Engineer: The nanobody covers a mostly helical surface, where glutamates lie near a tryptophan and a methionine, on an SGNH/GDSL hydrolase family protein from a Clostridiales bacterium.

Target: MIKILFQGDSITDAGRDRQNPRHLGGEASYPLYAAEYVRRAFPDVEFDFLNLGIGGDELWQLEARWQRDCIDLSPDIVSVLIGINDTWHRVDQKREFVPDNEWGNMYACMLGEVKDKTDAKIIIIEEFLLYVPDKETAFRPDVNNKIGVTRAIARRFADAYVPADGLFAAASVKAPPTHWAADGVHPTPDGARLLGKAWAEAAAPIIKELIEKKAK

Starting nanobody: QVQLVESGGGSVQAGGSLRLSCAASGYTDNIAFTAWFRQAPGKGDERVAVINGRGTYTNYADSVKGRFTISQDNAKNTVYLQMNSLKPEDTALYYCASVGKSSRRRKYSNWGQGTQVTVSS

Predicted structure:
């Protein structure tokens, strides 16, 4: 059995039942679609998929629950998508500045814990923003900064990387940006399917390695 | 609510050391972060060090890196600031503050009253 943990905020939470970690979410849940694609690609493998996304979480809130909601679970794969609320709350609330390097240092510490205390493989999903005029103006500069930090973190810690901002930029050539996320942040069902498929493709080599290890 | 009380301030010669304590009481399990701030005469507040409740993450202002160490003893609900190689420019009112886990945003909402540190030439 391969245990896969999805972690993050509302984009990961996506209508899940918070009393049941195995409820992967509603129609706009990329974890739900990622699991569907993975099961179809590996039909003879037993998977335990967990979704512990919490709507509204910034990185520090994910960190505050990291022991209980990641380290103690010792998953075979942990997937992280986090950062948009750090941008959103700074913009909306005009509050305390957290430098990008401090934000990145916390993220690095969390992933270092995974490497030191578990055998989990790490998949990082890049922050993304679909074009919506007022959000583009207000959020895009900080999202770009965080993407830069997240890419550097991924080079150090990730076993696979989902370049979601670029993925949705490419998708936006073929359909309006709001087709993929009406508010620019929360995927539609089609946006979630696209992200879930990309996740499953990034995870497949890792899953194949894990199958080979566990067969011994 | 969380209440924070600082102690350990005083006067010391340049090159000396002091250890500050920030004792927490109340709903201390709700503390996500504790930070030390200082306010020098005629200057704004500076966050000099921060530690998370789990003790797995620390961060320091560039001005104190290598000289100051933040730590905690969760059994005593106390966060410490060990200040070594003190300089006259470290003279300030030092105070601690915390962020709650249940806060909707990272905002320091509980503040101590402060303890004075004076460093002589």
């Amino acid at each position: 059995m391969i245990k896969i943990l999805f972690q993050g905020d509302s984009i990961t939470d996506a209508g899940r039942d918070r009393q049941n970690p195995r409820h992967l979410g509603g129609e706009a849940s990329y974890p739900l679609y990622a699991a569907e694609y993975v099961r179809r690609a590996f039909p003879d493998v037993e998977f335990d998929f967990l979704n512990l996304g919490i709507g509204g979480d910034e990185l520090w809130q994910l960190e505050a629950r990291w022991q209980r909601d990641c380290i103690d679970l010792s998953p075979d794969i942990v997937s992280v998508l986090i950062g948009i609320n750090d941008t959103w709350h700074r913009v909306d609330q005009k509050r305390e500045f957290v430098p990008d390097n401090e934000w990145g240092n916390m993220y690095a510490c969390m992933l270092g814990e995974v490497k030191d205390k578990t055998d989990a493989k790490i998949i990082i999903i890049e922050e993304f923003l679909l074009y919506v005029p007022d959000k583009e103006t207000a959020f895009r500069p900080d999202v770009n900064n965080k993407i830069g930090v997240t890419r550097a973190i991924a080079r150090r810690f990730a076993d696979a990387y989902v370049p979601a901002d670029g993925l949705f930029a490419a998708a936006s050539v073929k359909a309006p940006p709001t087709h993929w996320a009406a508010d620019g942040v929360h995927p539609t069902p089609d946006g979630a399917r696209l992200l879930g498929k990309a996740w499953a493709e990034a995870a497949a080599p890792i899953i194949k390695e894990l199958i080979e290890k566990k067969a011994k | 609510q969380v209440q924070l009380v600082e102690s350990g301030g005083g006067s010391v010669q340049a090159g000396g050391s002091l250890r500050l304590s920030c004792a927490a009481s109340g709903y201390t399990d709700n503390i996500a972060f504790t930070a030390w701030f200082r306010q020098a005469p005629g200057k704004g507040d500076e966050r000099v060090a921060v530690i998370n409740g789990r003790g797995t993450y620390t961060n320091y202002a560039d001005s104190v890196k290598g000289r100051f160490t933040i730590s905690q003893d969760n059994a005593k609900n106390t966060v410490y600031l060990q200040m070594n190689s003190l300089k006259p420019e470290d003279t300030a009112l030092y105070y601690c503050a915390s962020v709650g886990k249940s806060s909707r945003r990272r905002k320091y909402s509980n503040w101590g009253q402060g303890t004075q540190v004076t460093v002589s030439s």

Analyst: Every structure and outcome here comes from prediction, and none from a binding measurement. Numbering runs sequentially along each chain, with no antibody scheme. Each design is built on and compared with the incumbent, the best so far.

Engineer: What does Phe33→Pro do in the binder's CDR1?

Analyst: Predicted affinity is much lower. Phe33 rests against the target's Trp60 and Met106, and with proline no reliable complex emerges. Proline probably covers less of that hydrophobic surface and may distort the backbone.

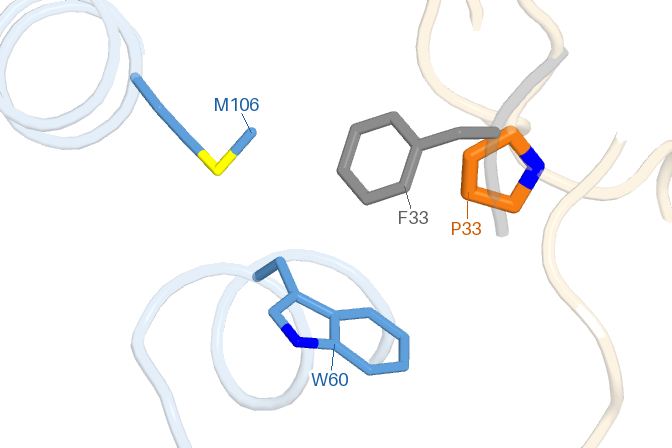
Phe33→Pro overlaid on the earlier pose, with the old side chain gray, the new one orange, and target Trp60 and Met106 blue. Dashes in these pictures mark polar contacts in a single prediction; the text counts only contacts that most of the models share.

Engineer: And Tyr108→Asn in CDR3?

Analyst: It is predicted to impair binding severely. Tyr108 lies against target Glu96, and the variant has no dependable placement. The ring may also support CDR3 itself.

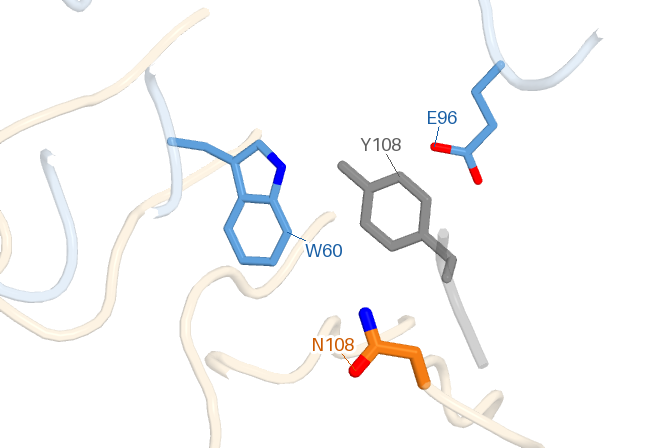
Tyr108→Asn overlaid on the earlier pose, with target Trp60 and Glu96.

Engineer: Suppose Gly100→Tyr accompanies Tyr108→Asn.

Analyst: Predicted affinity is again far lower. Gly100 only grazes target Trp60, and a ring there fails to restore a credible complex. Its own effect is unclear, since Tyr108→Asn already does this alone.

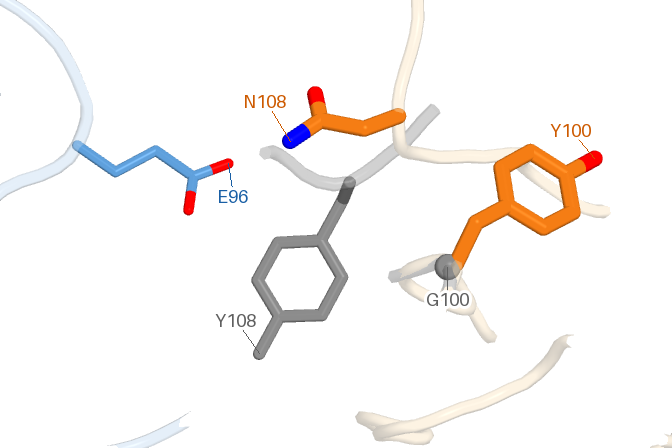
Gly100→Tyr and Tyr108→Asn overlaid on the earlier pose, with target Glu96.

Engineer: What about Arg105→Val, also in CDR3?

Analyst: Predicted affinity is higher, making this the incumbent. The arginine sits against the target's Arg95, whereas valine meets its Gln93. Removing a positive charge from beside another plausibly helps.

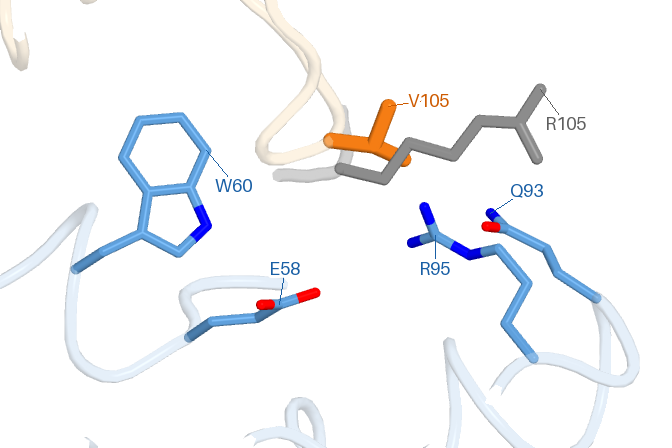
Arg105→Val with target Glu58, Trp60, Gln93 and Arg95.

Engineer: Next door, Arg106→Lys?

Analyst: That edit is predicted to impair binding. Arg106 leans on target Trp60 and forms a salt bridge with Glu102; lysine gives up both and touches target His89. Charge alone apparently cannot replace arginine's flat, stackable head.

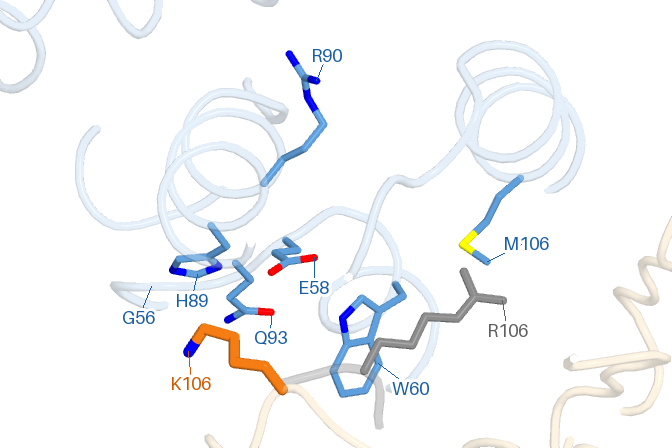
Arg106→Lys with target residues including Trp60, His89 and Arg90.

Engineer: In CDR2, how do Asn52→Ser and Thr56→Gly fare?

Analyst: Together they give lower predicted affinity. Serine keeps Asn52's hydrogen bond to target Glu63 but loses the packing against it. Position 56 makes little contact either way, though glycine could loosen the loop. Either edit might be responsible.

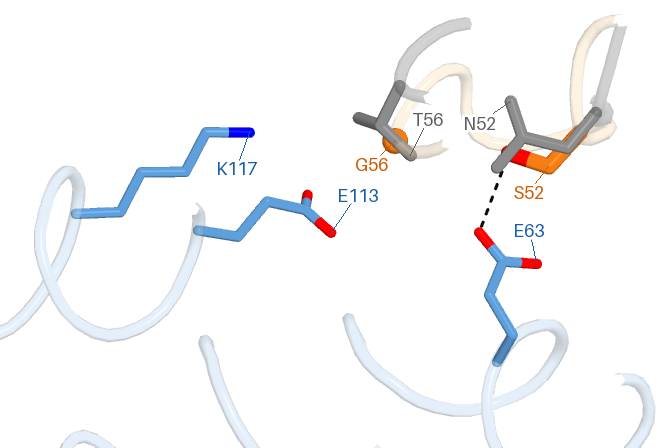
Asn52→Ser and Thr56→Gly with target Glu63, Glu113 and Lys117.

Engineer: And Thr56→Trp with Val105→Trp?

Analyst: The pair is predicted to impair binding greatly. Yet the binder's Trp56 gains contact with target Cys109, Met110 and Glu113, hydrogen-bonding to the last, while its Trp105 still meets Gln93. These contacts don't explain the loss.

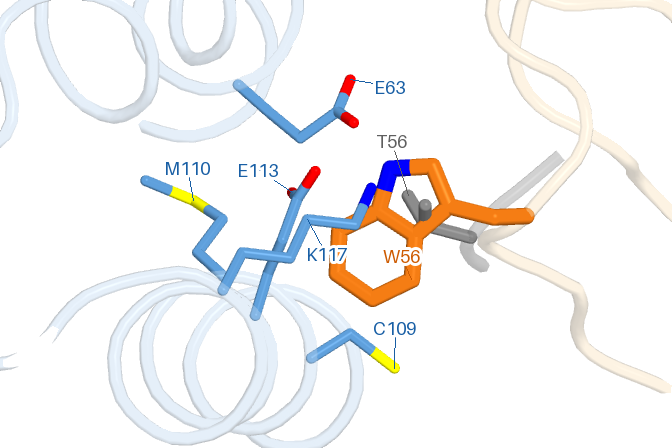
Thr56→Trp with target residues including Cys109, Met110 and Glu113.

Engineer: Back in CDR1, Ala32→Pro with Phe33→Ser?

Analyst: Predicted affinity is far lower. Both original residues touch target Trp60, and the variant finds no convincing pose. Losing the ring at 33 would fit the earlier result, but proline at 32 could contribute.

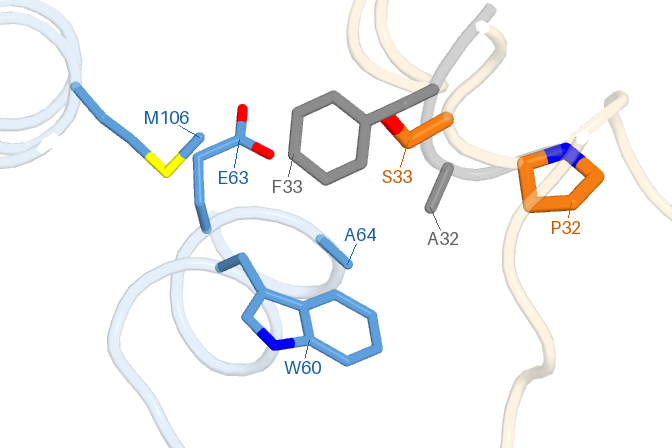
Ala32→Pro and Phe33→Ser with target Trp60, Glu63, Ala64 and Met106.

Engineer: What happens with Asn52→Leu?

Analyst: Leucine is predicted to impair binding. It contacts target Glu63 and Met106 but cannot make asparagine's hydrogen bond, and the binder's Phe33 loses Met106. A carboxylate like Glu63 probably prefers a polar neighbor.

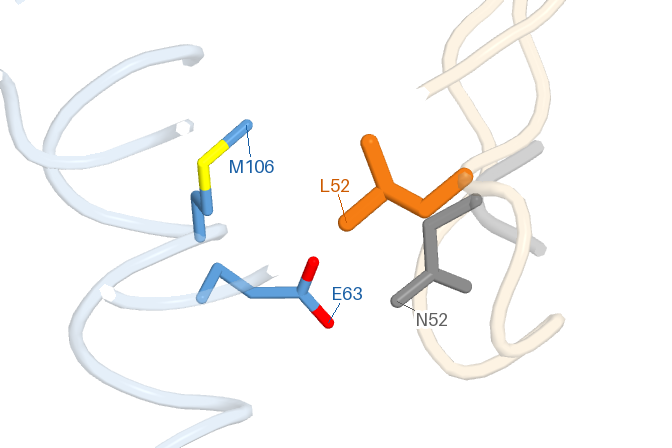
Asn52→Leu with target Glu63 and Met106.

Engineer: How about Tyr57→Asn in CDR2 with Arg106→Phe?

Analyst: They are predicted to improve binding, and both enter the incumbent. Position 57 shifts from target Asn105 and Met106 to Met106 and Cys109, while the binder's Thr58 backbone and Asn59 gain hydrogen bonds to Asn105. Phe106 stays on Trp60, a natural partner for a ring, although target Glu102 loses that salt bridge and its hydrogen bond from Asn59. Neither edit can be credited alone.

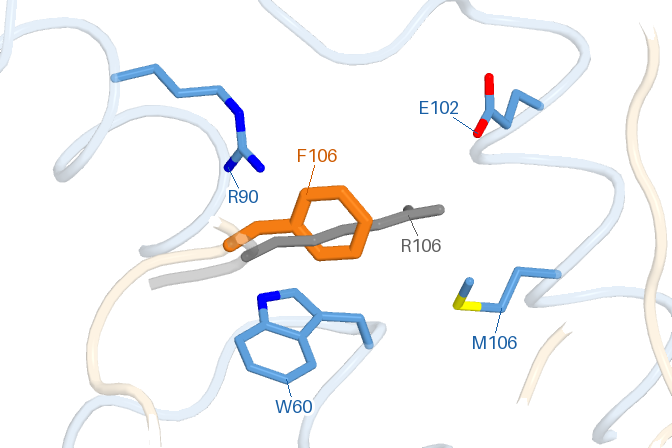
Arg106→Phe with target Trp60, Arg90, Glu102 and Met106.

Engineer: And Arg54→Leu in CDR2?

Analyst: Predicted affinity is much lower. Arg54 forms salt bridges with target Glu63 and Glu113 and hydrogen-bonds to the Glu63 backbone. Leucine can do none of this, which likely explains why no trustworthy complex appears.

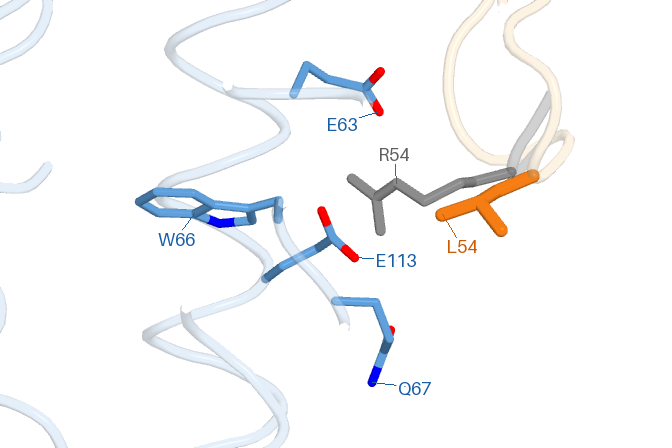
Arg54→Leu overlaid on the earlier pose, with target Glu63, Trp66, Gln67 and Glu113.

Engineer: What if Asn57→Tyr comes with Val105→Gly?

Analyst: This design has lower predicted affinity. Tyrosine returns to target Asn105, and the hydrogen bonds to it from the binder's Thr58 and Asn59 vanish, suggesting that the ring obstructs them. Binder position 105 hardly touches the target before or after, but glycine's flexibility could also cost something.

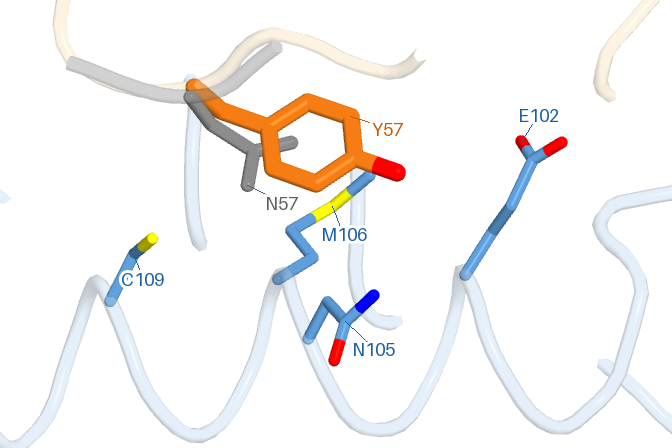
Asn57→Tyr with target Glu102, Asn105, Met106 and Cys109.

Engineer: What does Ser103→Leu do in CDR3?

Analyst: It is predicted to impair binding sharply. The backbone hydrogen bond to target Gln61 survives, so the contacts offer no explanation. Perhaps the loop's shape needs a small or polar residue here.

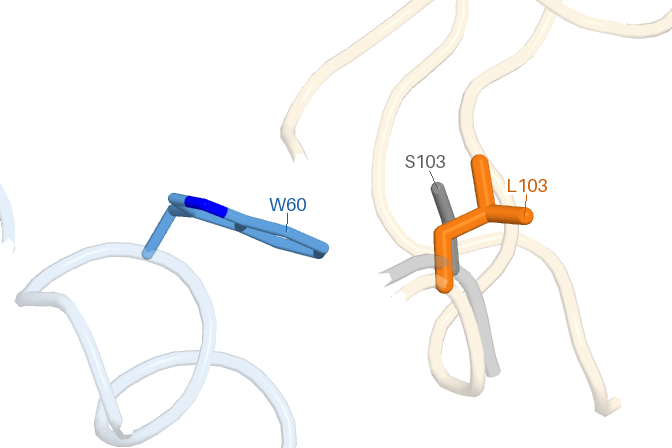
Ser103→Leu with target Trp60.

Engineer: And Thr58→Tyr in CDR2 with Gly100→Asp?

Analyst: Predicted affinity is higher, so both join the incumbent. Position 58 keeps its backbone hydrogen bond to target Asn105, and position 100 still just brushes Trp60. Elsewhere, the binder's Thr56 gains a hydrogen bond to Glu113, Arg54 reaches Gln67, Phe33 trades Trp60 for Glu63, and Asn59 loses its hydrogen bond to Asn105. The benefit seems indirect and cannot be assigned to either edit.

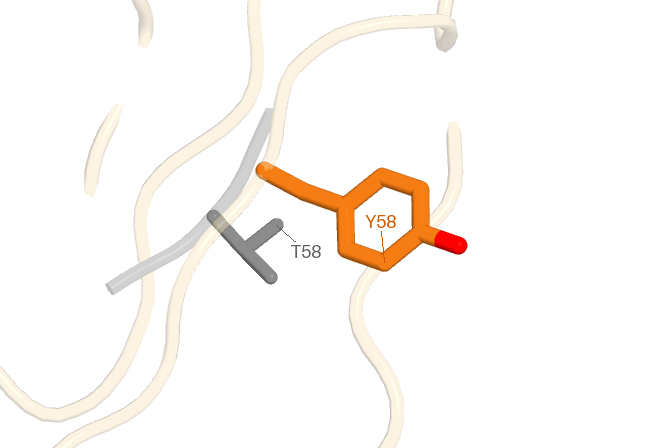
Thr58→Tyr, with no target residue near enough to be drawn.

Engineer: What about Asn52→Glu?

Analyst: It is predicted to impair binding heavily. Asn52 hydrogen-bonds to target Glu63, and glutamate would probably repel that same residue. No reliable pose results.

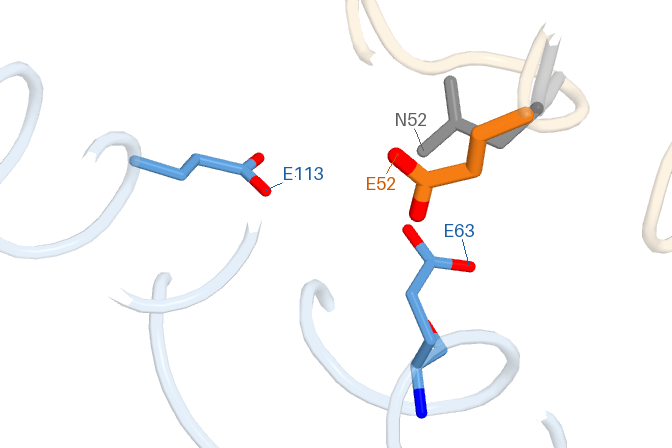
Asn52→Glu overlaid on the earlier pose, with target Glu63 and Glu113.

Engineer: Which design comes out best overall?

Analyst: The one carrying Tyr57→Asn, Thr58→Tyr, Gly100→Asp, Arg105→Val and Arg106→Phe. Its predicted affinity is far higher than the start's, and its interface is modelled with confidence.

Final nanobody: QVQLVESGGGSVQAGGSLRLSCAASGYTDNIAFTAWFRQAPGKGDERVAVINGRGTNYNYADSVKGRFTISQDNAKNTVYLQMNSLKPEDTALYYCASVDKSSRVFKYSNWGQGTQVTVSS

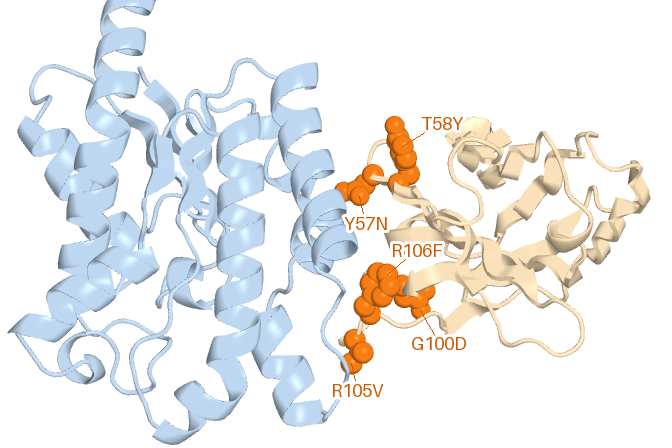
The final complex, with the target pale blue, the binder pale orange and the changed side chains as orange spheres.

Engineer: So what does this target want from a binder?

Analyst: The predictions favor polar and positive partners for its Glu63 and Glu113: binder Asn52, Arg54 and Thr56. They favor nonpolar cover for its Trp60, from Ala32, Val99 and Phe106, and for its Met106, from Phe33. The compact Asn57 seems to leave room for the backbone at 58 to bond with target Asn105, while framework Arg47 pairs with Glu102.

They also favor keeping the binder's Ser103 and Tyr108, and valine over arginine at 105. Avoid leucine or glutamate at 52, lysine at 106, and losing the charge at 54 or the ring at 33. Extra contacts from bulky side chains do not guarantee higher predicted affinity.